Nanobody design against an archaeal zinc ribbon domain-containing protein

Target sequence: MRVIQVKCPQCNSPIQQKQKDNIFFCPQCNTVHVRNGGIEKLDVEIGDYATSAPGERIYAPFWRIYATFVVRSKSVEGGSIFRLTQWIKGGSDSGNMFIYIPASELDPASFRRMATSLTMNPPKYPTRLNFGNVPRLPAVVSKKEAAELADFVIVTIEGEQPGVLQRLDYSLTVNDAKLVYLPFVKTAQGLAPAL

Starting nanobody (the binder): QVQLVESVGGLVQPGDSLRLSCAASGPTSKIKSMAWFRQVPGKEREFVSHILLSFLADYADSVEGRFTISRDSAKRTVYLQMNTLAPEDTAAYYCAATRRFILKIEDESNYASWGQGTLVTVSS

Modelled complex:
């Protein structure tokens, strides 16, 4: 296992970090930092575990994108675009939404499933101040990359609905992006949410 | 108008490795996906690999575990690292790109830009 030692920019304490992880946590002052051309403090949200979730606990990182979605015109064979507008704000052609982008290393099929599932059914969970003794998956997707992937998630949701999307003219404005760690467990079949 | 230029391929022996590159020029900042296809003479062109932006990689079953696609965003270049080459990998390899997000990555018609192809020969 290769581990990099860095200094906490707030308290100068040494921190050990996995090589691929863009995020490191200072256990001395409980601050989270990101490598992005330099080292900067990052405000993250940490979800709490359900008391009845069996299995080995592990946190999975996501970029939660807050965005404004506006449909300008559409040409759709089937009903897919209609469902998206119903989902956003009761059928309006515009509205605000959260888009969840997995920030860990995943195969493309898992990425699409997880992103669309959490985006279409945003989780509700209590928060906590630190990771405790629970390990976390490395965060390998930057904020900038996550913002670009927000459009890919929209395309995925529309393209996986019944019907054929032939033309969609929309805009998506990213208003904010927050790194959130969601509770997961390891099972014999892989990682599963413990929300 | 995106233009794609593949590196020179080569003649190698079974078990060898070879790395192909494909340099993109023109309005490259709008490229969403890049892909590799290959064609054995007398057969249909087939999907090899695809990468979305810089990190979501897909592979055909026949090359998964042996080939690796990657992208150097600073150089606007996509690479195909081909390990454990076998005679069945002998083909003309083509680089392709699209400026749209696509879901059917194996469908040639989804790619607007194509390289001229480069020959890889794995001798027996």
């Amino acid at each position: 296992m290769r581990v990099i030692q860095v200094k906490c920019p707030q308290c100068n304490s040494p921190i050990q970090q996995k090589q691929k992880d863009n995020i490191f946590f200072c256990p001395q002052c409980n601050t989270v930092h990101v490598r992005n051309g330099g080292i900067e403090k990052l405000d993250v949200e940490i979800g709490d575990y359900a008391t009845s979730a069996p299995g080995e606990r592990i946190y999975a990182p996501f970029w939660r994108i807050y965005a404004t979605f506006v449909v300008r015109s559409k040409s759709v064979e089937g009903g897919s675009i209609f469902r998206l507008t119903q989902w956003i704000k009761g059928g309006s052609d515009s509205g605000n939404m959260f888009i969840y982008i997995p920030a860990s290393e995943l195969d493309p099929a898992s990425f699409r499933r997880m992103a669309t599932s959490l985006t279409m059914n945003p989780p509700k969970y209590p928060t906590r101040l630190n990771f405790g003794n629970v390990p976390r998956l490395p965060a390998v997707v930057s904020k900038k990359e996550a913002a670009e992937l927000a459009d890919f998630v929209i395309v995925t949701i529309e393209g996986e609905q019944p019907g054929v999307l032939q033309r969609l003219d929309y805009s998506l404005t990213v208003n904010d992006a927050k790194l959130v760690y969601l509770p997961f467990v390891k099972t014999a079949q892989g990682l599963a949410p413990a929300l | 108008q995106v233009q794609l230029v593949e590196s020179v391929g080569g003649l190698v022996q079974p078990g060898d490795s070879l790395r192909l590159s494909c340099a993109a020029s023109g309005p490259t900042s709008k490229i969403k996906s890049m892909a590799w296809f290959r064609q054995v003479p007398g057969k249909e062109r087939e999907f090899v690999s695809h990468i979305l932006l810089s990190f979501l990689a897909d592979y055909a079953d026949s090359v998964e575990g042996r080939f690796t696609i990657s992208r150097d965003s600073a150089k606007r270049t996509v690479y195909l690292q081909m390990n454990t080459l076998a005679p069945e990998d002998t083909a003309a390899y083509y680089c392709a790109a699209t400026r749209r997000f696509i879901l059917k990555i194996e469908d040639e018609s989804n790619y607007a830009s194509w390289g001229q192809g480069t020959l890889v020969t794995v001798s027996s």

The site on the target comprised helical residues P108, F111, R112, E145, E148, L149, D151, F152, V155, T156 and G159, with loop residues L106 and V141. The binder met it through CDR2 and CDR3. Numbering is sequential along each chain and follows no antibody scheme. All structures and binding effects here are model predictions, not experimental findings.

1. Carrying S54G+L56P, the binder was predicted to bind far worse than the starting design. In CDR2, S54 had hydrogen-bonded to target E145, and L56 had rested on target P108 and F111. The variant could not be placed reliably. Glycine lacks the hydroxyl and proline restricts the backbone, so either could have unsettled the loop.

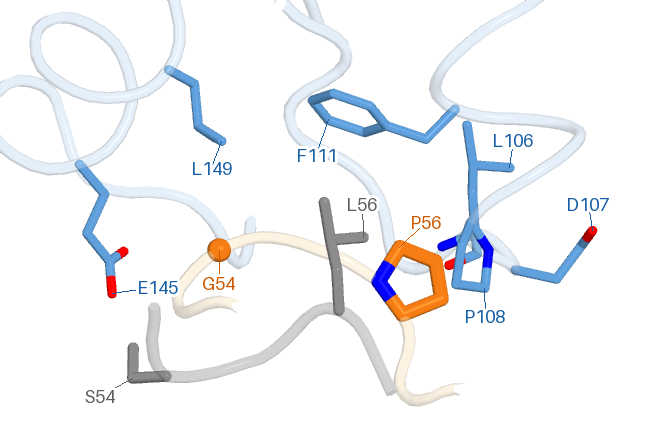
S54G+L56P laid onto the earlier pose near target P108, F111 and E145, with old side chains gray, new ones orange and target residues blue. Only one of the repeated predictions is pictured each time, with dashes for its possible hydrogen bonds; the text counts only contacts that most of the models share.

2. With A57G+D58F+F101Y, predicted recognition of the target deteriorated sharply. A57 had grazed target P108, D58 had lain against it, and F101 in CDR3 had contacted target D151 and F152. No dependable binding arrangement emerged, so the loss could not be traced to one change.

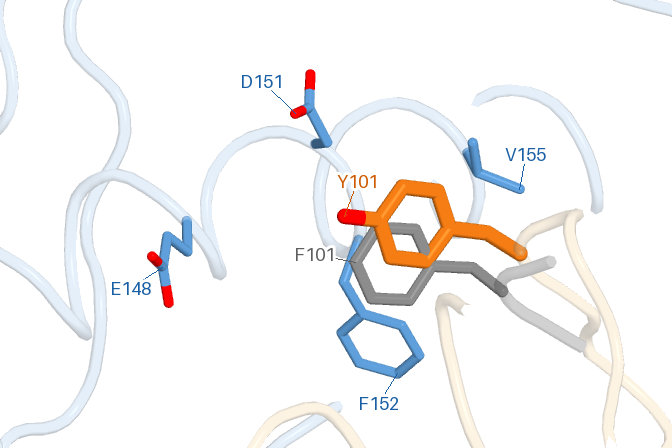
F101Y beside target E148, D151, F152 and V155.

3. Binding with L56M+L103T was predicted to worsen greatly, and the binder's position became uncertain. L56 had covered target P108 and F111, while L103 in CDR3 had lain on target T156 and G159. Methionine is more flexible than leucine, and threonine is shorter and more polar, so both nonpolar contacts may have suffered.

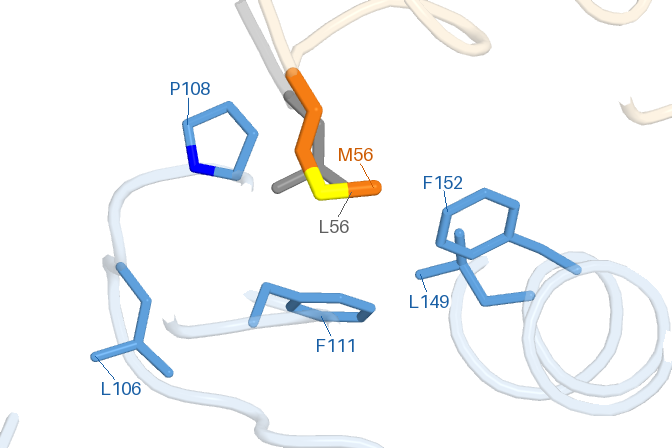
L56M near target P108, F111 and F152.

4. Carrying R100K+F101W, the binder was expected to bind better, and it became the best design so far. Position 100 made no lasting target contact in either form. W101 kept phenylalanine's contacts with target D151 and F152, extended to E148 and V155, and hydrogen-bonded to D151, although binder F55 lost its contact with target E145. Tryptophan's broader ring and its NH donor plausibly suited this partly oily, partly acidic patch.

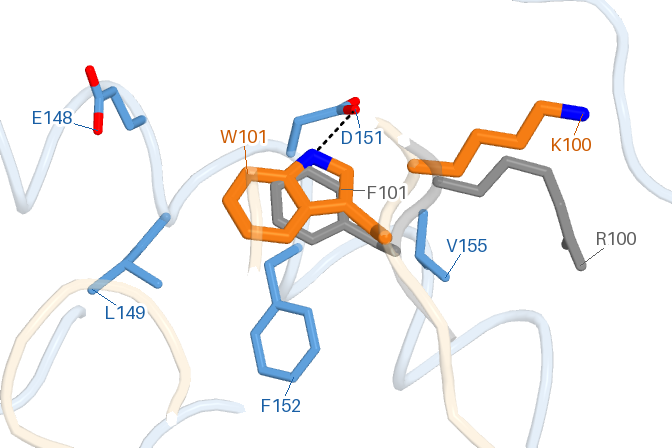
R100K+F101W, with target E148, D151, F152 and V155.

5. With R99A+W101F, modelled recognition deteriorated. F101 still touched target D151, F152 and V155, but gave up E148 and the hydrogen bond. That may have been the cost, though R99, which had no stable target contact, could have mattered to the shape of CDR3.

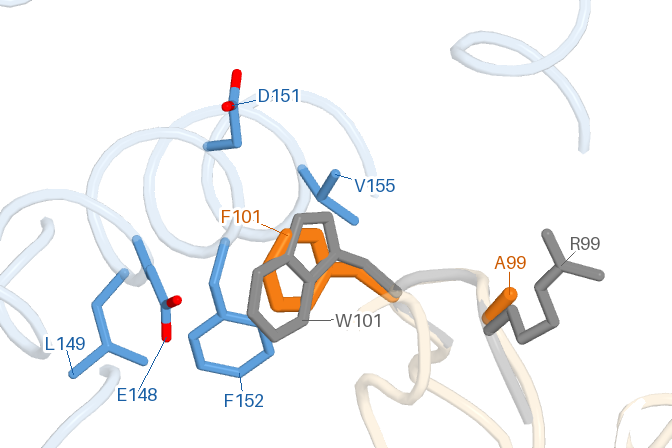
R99A+W101F, with target E148, D151, F152 and V155.

6. Predicted binding with T28S+F55V improved, and both changes were carried forward. Position 28 in CDR1 had no persistent target contact before or after. F55 had pressed on target V141, whereas V55 only brushed V141, E145 and L149. A smaller side chain may have let CDR2 settle more easily, but the contacts alone did not explain the gain.

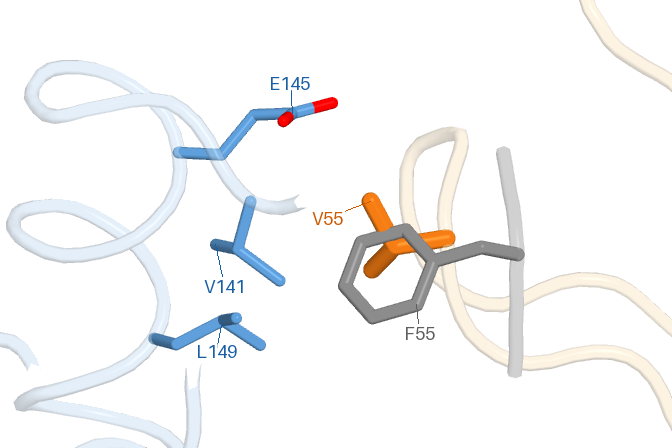
F55V beside target V141, E145 and L149.

7. Carrying S29D+D58Y, the binder was predicted to bind like the best design so far, which was retained. Position 29 in CDR1 stayed out of regular contact. Y58 lay against target P108 as aspartate had, and binder V55 moved onto target E145. Aromatic rings often stack well on proline, but no net benefit appeared here.

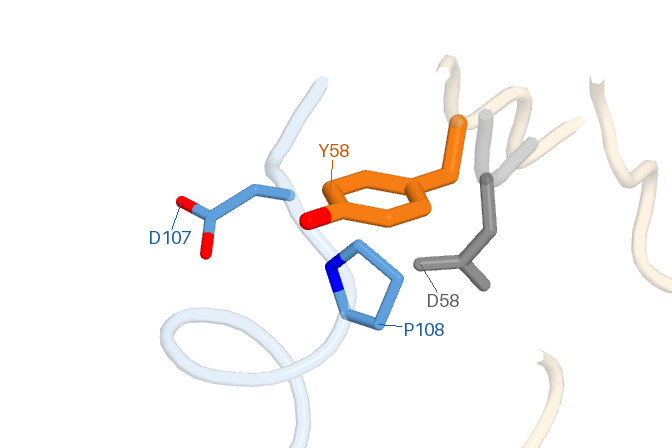
D58Y beside target D107 and P108.

8. With S29D+A57T+I105P, computed recognition improved, making this the best design so far. Positions 29 and 105 had no sustained target contact, T57 only grazed target P108 as alanine had, and binder L52 lost a contact with target L149. Proline might have stiffened CDR3 usefully, but the contacts offered no explanation.

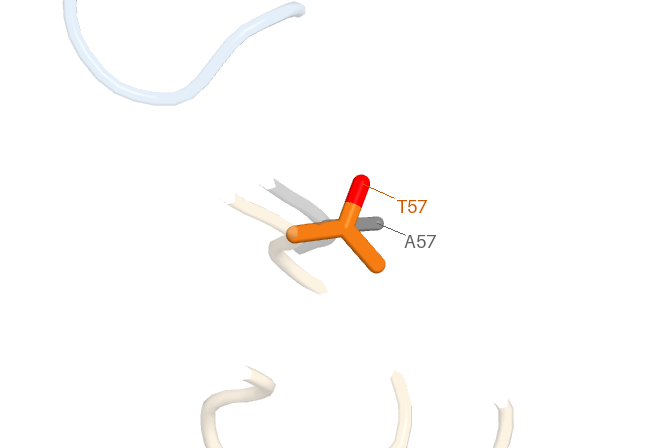
A57T, with no target residue close enough to be drawn.

9. Binding with L52R+V55F was predicted to worsen greatly, leaving no trustworthy model of the complex. L52 in CDR2 had rested on target F152, and V55 on target E145 and L149. Since earlier designs had accommodated F55, the likelier cause was arginine bringing a long, charged side chain into a nonpolar contact.

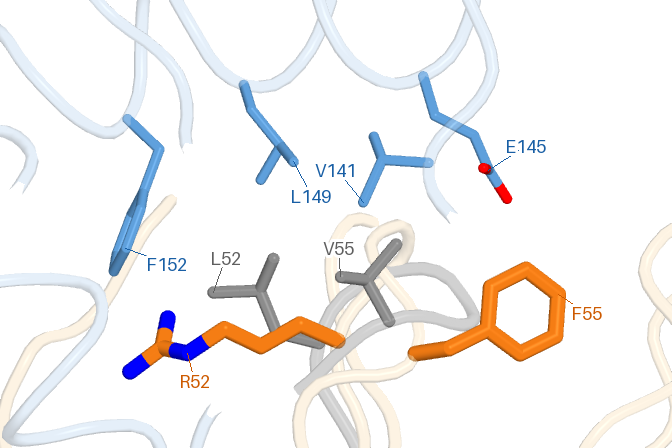
L52R+V55F laid onto the earlier pose, with target V141, E145, L149 and F152.

10. Carrying V55I+L103Q, the binder was expected to bind worse than the best design so far. I55 kept valine's contacts with target E145 and L149. L103 had spread across target F152, V155, T156 and G159, but Q103 offered only a hydrogen bond to T156. That bond probably failed to repay the lost hydrophobic packing.

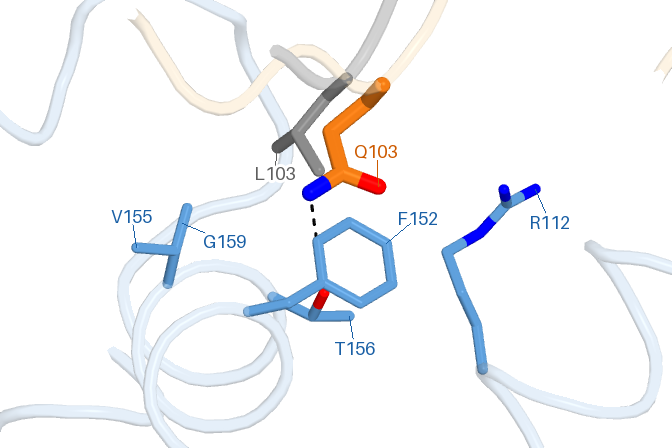
L103Q near target F152, V155, T156 and G159.

11. With V55W+D58A, predicted recognition deteriorated steeply. W55 kept target L149, left E145 and reached F111 and V141, while A58 hardly met target P108. Binder framework residue K75 also lost a salt bridge to target E148. The bulky ring may have shifted the binder, or alanine may have left P108 too exposed.

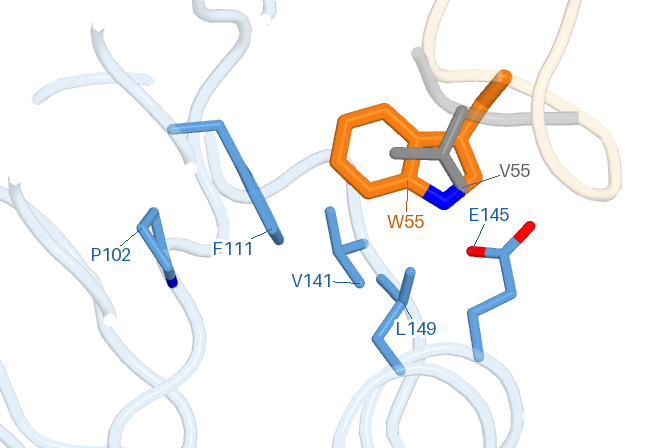
V55W among target F111, V141, E145 and L149.

12. Modelled binding with T57A+D58E+P105V held, and the changes were not kept. A57 skimmed target P108 as threonine had, E58 maintained aspartate's contact with it, and position 105 still made no regular contact. Binder L52 regained target L149, while K75 lost its salt bridge and L103 left target V155. Neither T57 nor P105 appeared indispensable.

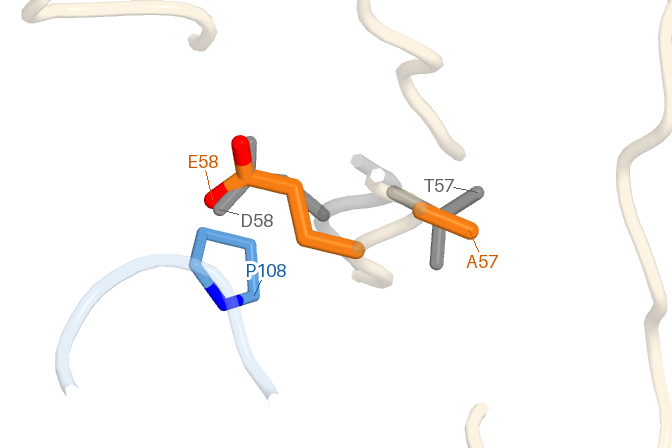
T57A+D58E beside target P108.

13. Carrying L56R+L103A, the binder was predicted to bind far worse and could not be positioned with confidence. Arginine put a charge where L56 had met target P108 and F111, and alanine removed most of the side chain that had covered target F152, V155, T156 and G159. As in trial 3, both leucines changed together, so their roles could not be separated.

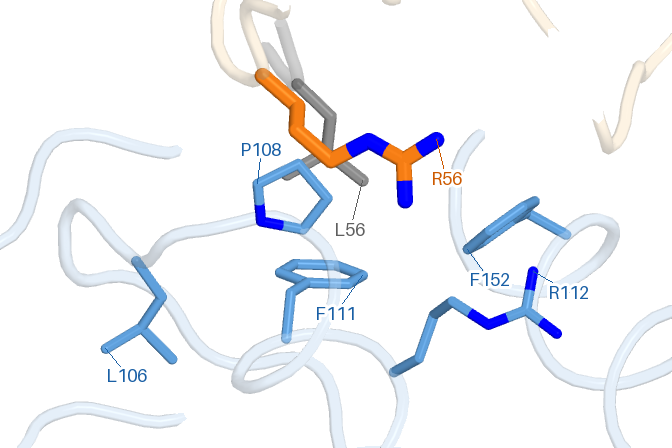
L56R near target P108, F111, R112 and F152.

14. With D58Y+I102V, computed recognition improved, and this became the best design so far. Y58 took over aspartate's contact with target P108, V102 in CDR3 brushed target F152 as isoleucine had, and binder L56 gained a contact with F152. Because D58Y had brought no net gain in trial 7, the benefit may have depended on V102 or on the changes kept in between.

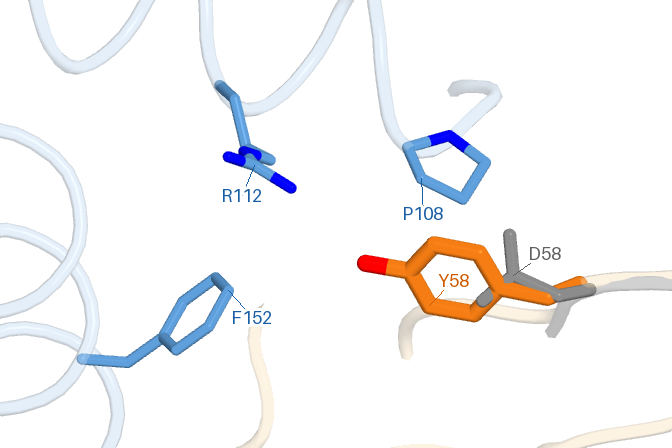
D58Y with target P108, R112 and F152.

15. Predicted binding with L52Y+L53I worsened greatly, and no reliable arrangement was found. L52 had contacted target F152, and L53 target E148 and L149. Tyrosine adds bulk and isoleucine branches nearer the backbone, so either could have spoiled a close fit between CDR2 and the helix.

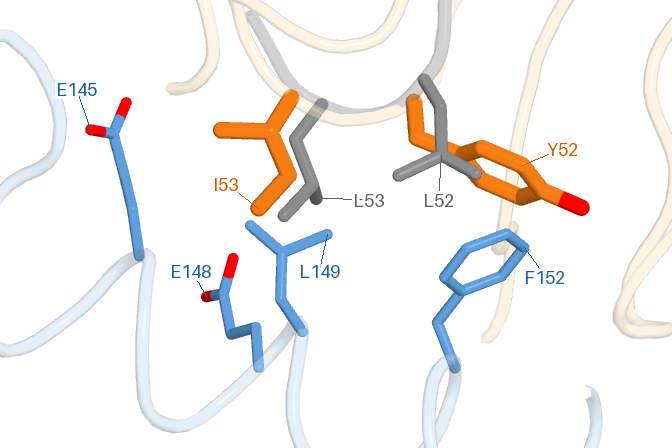
L52Y+L53I beside target E145, E148, L149 and F152.

16. Carrying W101F+K104N, the binder was expected to bind like the best design so far, which stood. Position 104 had no steady contact either way. F101 kept target D151 and F152 but lost E148, V155 and the hydrogen bond. Meanwhile, binder K32 formed a salt bridge with target E148, L52 reached L149 and L53 reached E145. These contacts may have compensated, so tryptophan's apparent advantage in trials 4 and 5 seemed to depend on context.

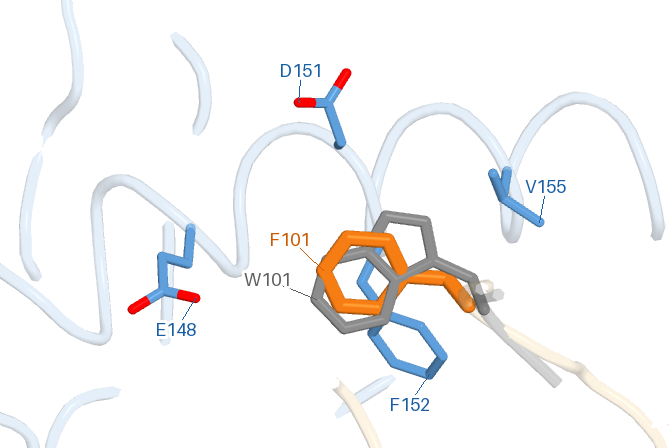
W101F beside target E148, D151, F152 and V155.

The best design overall came from trial 14 and carried T28S+S29D+F55V+A57T+D58Y+R100K+F101W+I102V+I105P. It was predicted to bind far better than the start, with a confidently modelled interface.

Final sequence: QVQLVESVGGLVQPGDSLRLSCAASGPSDKIKSMAWFRQVPGKEREFVSHILLSVLTYYADSVEGRFTISRDSAKRTVYLQMNTLAPEDTAAYYCAATRKWVLKPEDESNYASWGQGTLVTVSS

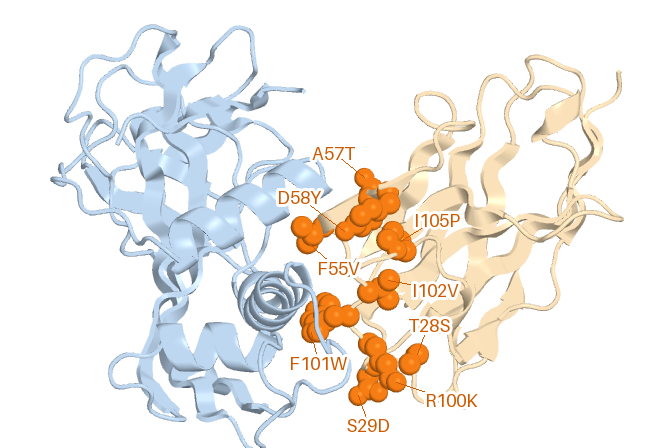
The final complex, with the target pale blue, the binder pale orange and side chains that differ from the start as orange spheres.

For this target, the predictions favored a largely hydrophobic binder surface gathered around target F152. In CDR2, they favored leucines at 52, 53 and 56, covering target F152, E148 and L149, and P108 and F111, respectively. A compact valine at 55 lay on target V141, E145 and L149. Position 58 met target P108 with tyrosine in the best design, although aspartate and glutamate were tolerated. In CDR3, the predictions favored an aromatic residue at 101, with tryptophan able to hydrogen-bond to target D151, and leucine at 103 along target F152, V155, T156 and G159.

The changes to avoid were replacements of those leucines, particularly by charged, polar or much smaller residues, along with tryptophan at 55 combined with alanine at 58, and glycine at 54 combined with proline at 56. Every trial altered more than one position, so these preferences remained inferences from combinations.